Side-chain swaps in a minibinder against a Bordetella protein

A surface made largely of loops asks a binder to fit small nonpolar groups and exposed backbone while also accommodating charged side chains that water already solvates well. The site here, on a carboxypeptidase regulatory-like domain-containing protein from Bordetella, is of this kind, with glycine-rich loops among acidic and basic residues. All structures and outcomes below are computed predictions, and none comes from an assay.

Target sequence: MSSRFHQAKLACVAVAMLVASGAAWSQDGKPEVRTLGAISYVSGGVGHEEVTYMRSISSQYNLQLLFALSDGGAYVSDVDVRIKSESGQELMAVKSDGPMFYAKLPAGTYEVTATYGGKPQTRKATVADKGAASMKFSWAGPT

Starting binder, a helical design of 68 residues: SELKRMKRKYKEYKKLYESGEFDEIFAKLLKKVIEEIEKPGLEDEEIKKLYKKLKLIIILYYFYKKNQ

Structure prediction before any mutation:
Amino acid sequence: MSSRFHQAKLACVAVAMLVASGAAWSQDGKPEVRTLGAISYVSGGVGHEEVTYMRSISSQYNLQLLFALSDGGAYVSDVDVRIKSESGQELMAVKSDGPMFYAKLPAGTYEVTATYGGKPQTRKATVADKGAASMKFSWAGPT
Amino acid sequence: SELKRMKRKYKEYKKLYESGEFDEIFAKLLKKVIEEIEKPGLEDEEIKKLYKKLKLIIILYYFYKKNQ
């Protein structure tokens, strides 16, 4: 009984250590987790390695945003992300490093504004301590 | 600063380009943008636009590969 549990724990630790060791060998492109008060966020998804990393940490974040063009579906980056509380208090205003943007917010309802090419889009997001609210923001492509 | 962070990411993307990751067409596009970035005398806003262009080409390449 305990040997199977110990093997599962050791396998999880070994996988975590291999991921960290793999990150050391391919540190180029690893998204950086940042903190603003009680909020943590990370943005990436520029290339295969970043997408894999973002997916590996996605369960730690209860707000998950994706940025793309509406026609053709190509992903975009350098999106201005502004998050306000339900009462209108600005909690963050940052620029995305890639097409994927994850944040861990206290449970509640927020106003999320994403701006690309000077064109803002605003949506409400309700997040809980468990699970994630996932949203895709899309803009018309170049003329 | 934003420019310093973008320059750090640029150096990472340049190394990715140099590793031979990209196919011929995308490598040629990236090379042209890298050459523009490396020119002397660019204003900060010009360099920022080029960094963003480089990033978008990389994003487009992986979108293209994913949809093959």

Each step makes one or more swaps in the best design so far and is judged against it. The starting design has no reliable modelled position on the target, so its residues cannot be assigned contacts.

Step 1 makes K9N and K15A, removing positive charges from the binder's first helix. The variant is predicted to be less able to bind the target. It too lacks a credible placement, and the two swaps cannot be judged separately.

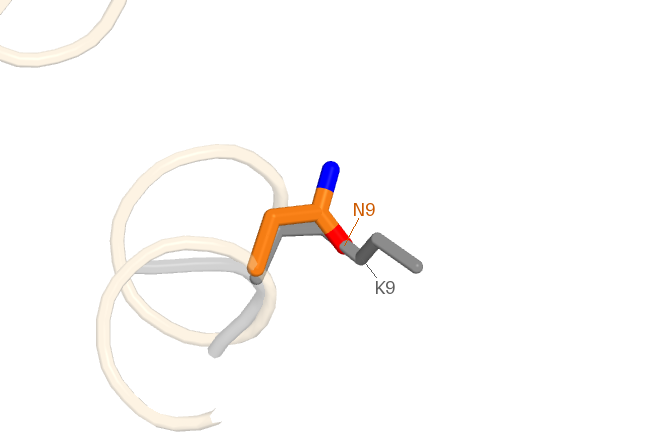
K9N, with the old binder overlaid on the new pose and no target residue near enough to draw; close-ups show old side chains in gray, new ones in orange and target residues in blue. Dashes in these pictures mark polar contacts in a single prediction; some don't hold up in repeat predictions, and the text doesn't count them.

Step 2 combines K52R and Y62R in the third helix, keeping one charge and replacing an aromatic ring with another charge. Set against the starting design, its predicted binding is inferior. The model remains too uncertain to show why.

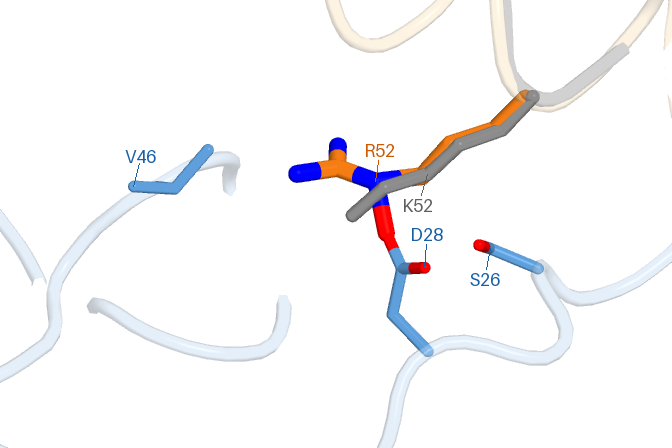
K52R near target S26, D28 and V46, with the old binder overlaid on the new pose.

Step 3, E2D, shortens an acidic side chain near the binder's amino terminus. The calculation suggests essentially unchanged binding. The swap preserves the charge, yields no dependable pose and is not kept.

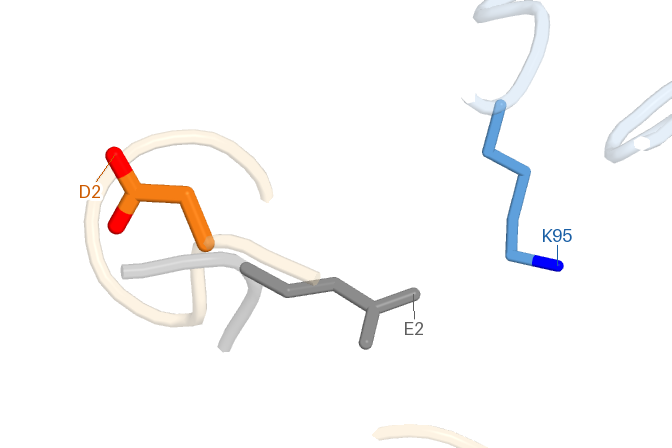
E2D, shown with target K95.

Step 4, I59V, trims a methylene group from a nonpolar residue in the third helix. The binder is expected to be less able to bind. A loss of nonpolar surface could be responsible, but there is no trustworthy interface in which to check.

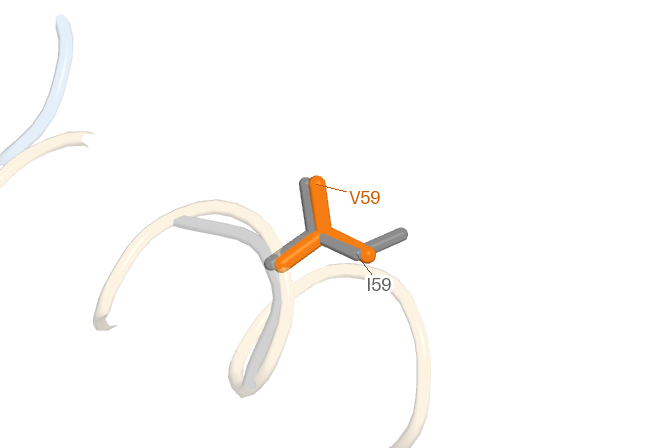
I59V, with the old binder overlaid on the new pose and no target residue within drawing range.

Step 5, Y13T, exchanges a large aromatic residue in the first helix for a small, branched one. Compared with the starting design, its computed binding is poorer. Threonine has less reach and suits helices less well, though the unresolved pose supports neither explanation directly.

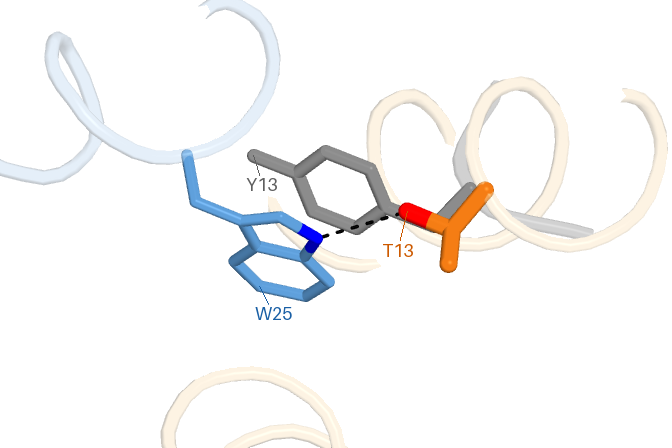
Y13T near target W25, with the old binder overlaid on the new pose.

Step 6, Y62K, puts a flexible cation in place of the third-helix tyrosine. Modelling suggests weaker binding, again without a settled placement. Both variants with a positive residue here have lost ground, which may reflect a preference for the ring.

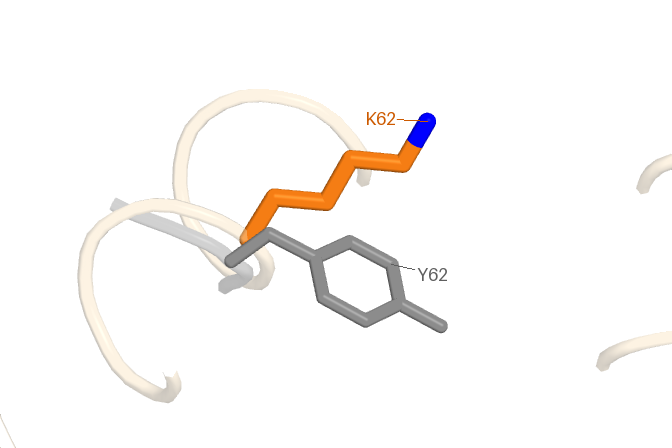
Y62K, with the old binder overlaid on the new pose and no target residue close enough to show.

Step 7 pairs R5T, which removes a charge from the first helix, with I59L, which moves a side-chain branch in the third. The pair is predicted to leave the binder less able to bind. No contacts can be trusted, and neither swap can be blamed alone.

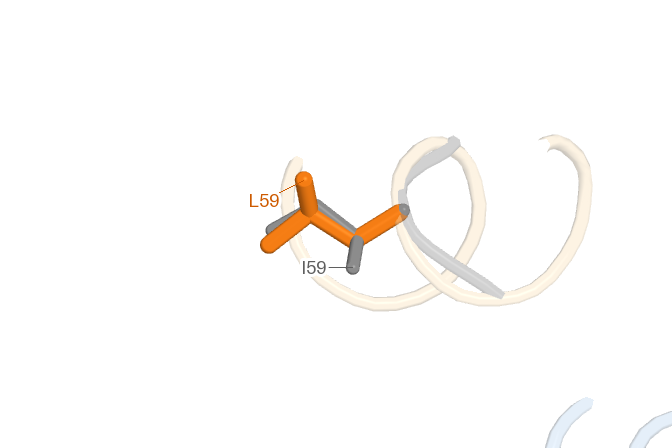
I59L, with the old binder overlaid on the new pose and no target residue near enough to draw.

Step 8 makes E12R, a charge reversal in the first helix, and F63W, a larger ring in the third. Set against the starting design, its predicted binding is superior, and a defined pose emerges. Binder R12 lies against target G29 and E50 and forms a salt bridge with E50, where a glutamate would presumably be repelled. Binder W63 rests on target G73 and A74 and hydrogen bonds to the G73 backbone, which a phenylalanine side chain cannot do. Either swap or both may account for the gain, and both are carried forward.

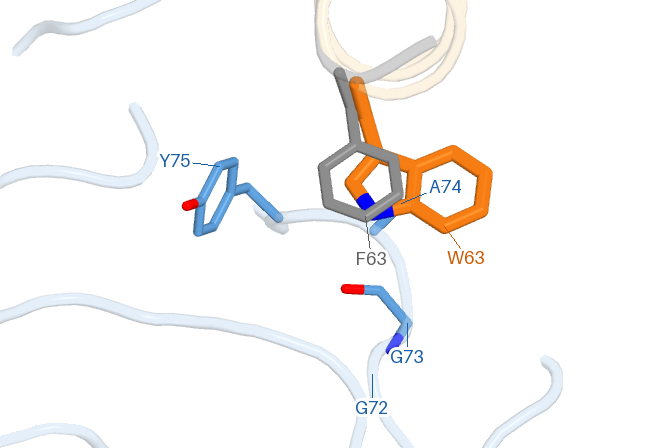
F63W beside target G72, G73, A74 and Y75.

Step 9, Y51F, removes the hydroxyl from a third-helix residue that has no persistent contact with the target. The calculation suggests much poorer binding, and the defined pose is lost. Interface contacts do not explain this; the hydroxyl may matter to the binder's own structure.

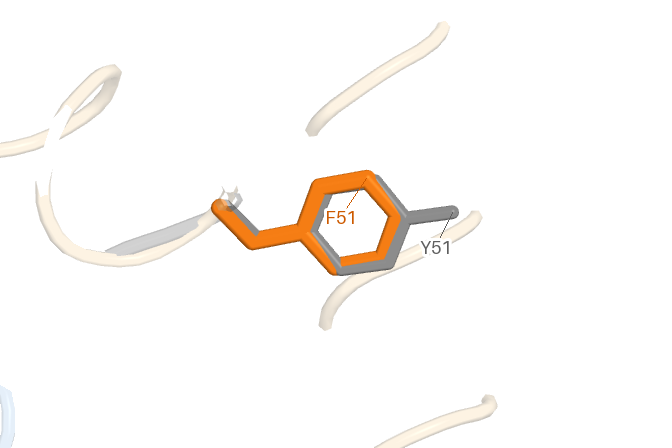
Y51F, overlaid on the earlier design's pose, with no target residue within drawing range.

Step 10 is R5K. The binder's arginine forms a salt bridge with target D97 while lying near the like-charged target R34. The variant is predicted to be far less able to bind, and it has no reliable placement. Since lysine keeps the charge, arginine's reach or its broad, hydrogen-bonding guanidinium group is probably what counts.

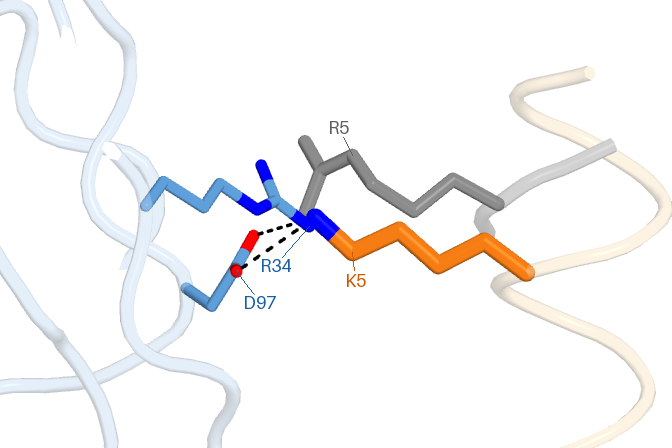
R5K with target R34 and D97.

Step 11 is K55V. This third-helix lysine lies against target V46, forms a salt bridge with D78, and hydrogen bonds to S77 and the backbone of D97. Against the best design so far, computed binding is greatly inferior, and the pose becomes uncertain. Valine is short and has no amino group, so it likely leaves those polar partners unserved.

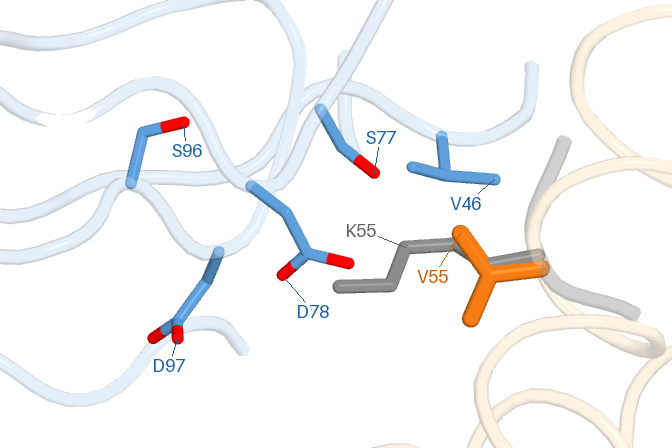
K55V among target V46, S77, D78, S96 and D97.

Step 12, L60R, replaces a third-helix leucine that only grazes target A74. Modelling suggests better binding, and the swap is kept. The arginine makes fuller contact with A74 but gains no salt bridge. Its longer chain may cover the edge of the site while leaving its charge in water, although this modest change only partly explains the result.

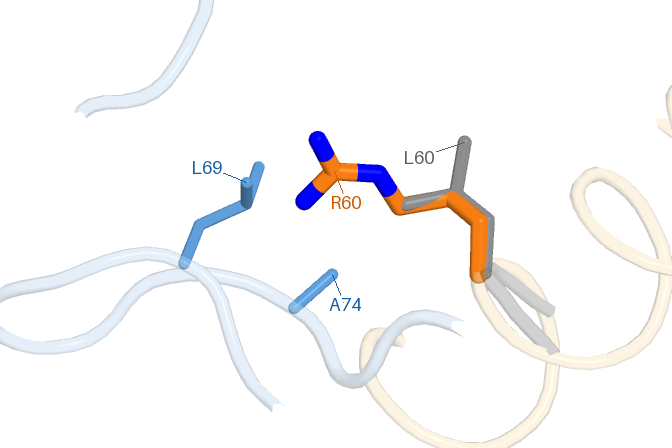
L60R near target L69 and A74.

Step 13 makes I59L on its own. The binder's isoleucine sits against target V46, Y75 and P99. The variant is predicted to be far better able to bind and becomes the best design so far. Leucine retains those neighbors and also reaches target V76. Elsewhere, binder Y13 now meets target E50 and hydrogen bonds to it, while binder W63 shifts its backbone hydrogen bond from target G73 to G72. Branching farther from the backbone probably lets the helix seat more closely. The same swap was part of the setback in step 7, but there it came with R5T and before any pose was established.

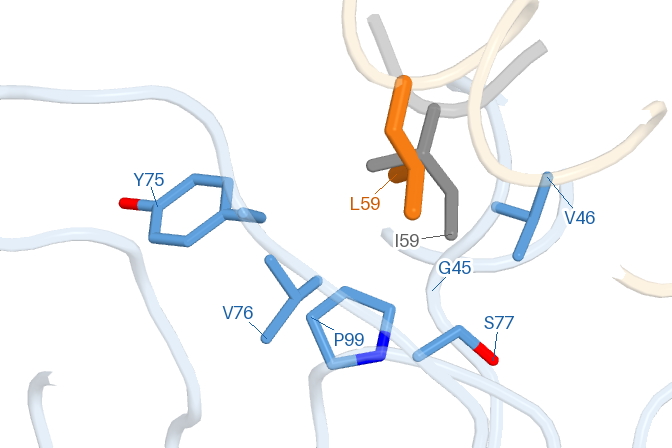
I59L among target G45, V46, Y75, V76, S77 and P99.

Step 14, I58E, puts an acid where the binder's isoleucine rests on target V46. Compared with the best design so far, predicted binding is much worse, with no dependable pose. A carboxylate beside valine would probably give up water and nonpolar contact without finding a partner.

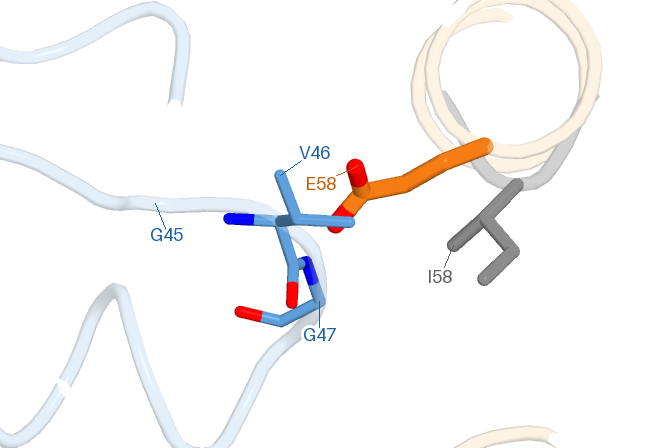
I58E, overlaid on the earlier design's pose, with target G45, V46 and G47.

Step 15 combines K9E and L59A. Binder K9 touches target G29 and forms a salt bridge with D97, while binder L59 fills the patch of target V46, Y75, V76 and P99. The calculation suggests far poorer binding, and the placement is no longer credible. Glutamate would likely repel D97 and alanine would leave the patch underfilled, but their shares cannot be separated.

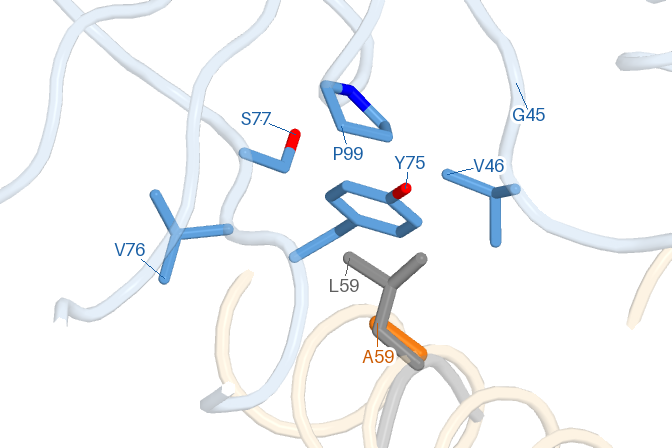
L59A, overlaid on the earlier design's pose, with target G45, V46, Y75, V76, S77 and P99.

Step 16 combines R12K and K55L. Binder R12 now runs along target G29 and K30 and pairs with E49 and E50, while binder K55 still engages target V46, S77, D78 and D97. The variant is expected to be far less able to bind, and its pose is unresolved. Leucine, like valine earlier, cannot supply the polar bonds of K55, which may be explanation enough; the effect of R12K alone is unknown.

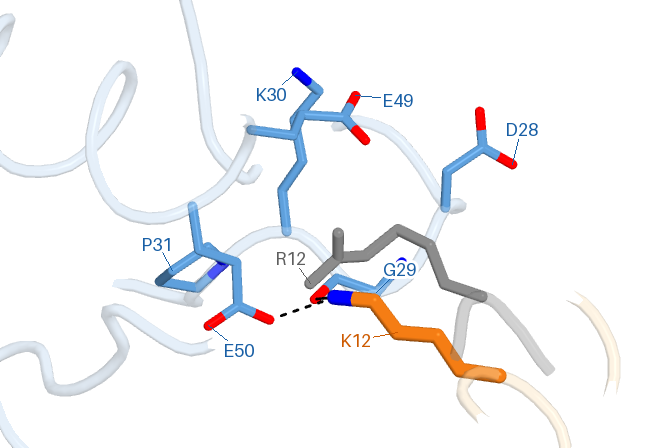
R12K with target D28, G29, K30, P31, E49 and E50.

The best design overall is that of step 13, carrying E12R, I59L, L60R and F63W. It has a confidently modelled interface and is predicted to bind far better than the start.

Final binder: SELKRMKRKYKRYKKLYESGEFDEIFAKLLKKVIEEIEKPGLEDEEIKKLYKKLKLIILRYYWYKKNQ

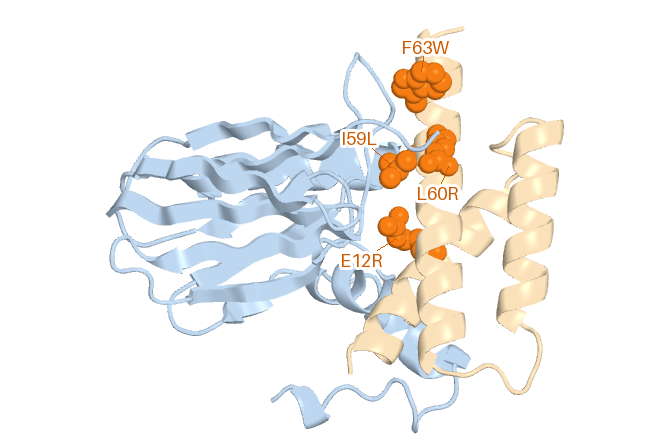
The whole final complex, with the target in pale blue, the binder in pale orange and the side chains that differ from the start as orange spheres.

The predictions favor a binder that combines positive charges with a fitted nonpolar patch. On its first helix, R5 and K9 pair with target D97, R8 with target E32, and R12 with target E49 and E50, while Y13 contacts target V46 and E50. Arginine is preferred to lysine at position 5. On the third helix, position 55 appears to need a long, charged hydrogen-bond donor for target S77, D78 and the D97 backbone.

The nonpolar center favors leucine at binder position 59, against target V46, Y75, V76 and P99, flanked by binder I58 on V46 and binder L56 on V76. Binder Y62 and W63 lay their rings on the target's G47–H48 and G72–A74 segments, respectively, although W63 was never tested alone. Arginine is favored over leucine at binder position 60, despite having no contact in the final model. The predictions argue against an acid at 58, a nonpolar residue at 55, a smaller side chain at 13 or 59, lysine at 62 and loss of the Y51 hydroxyl, and, less certainly, against an acid at 9 or 12.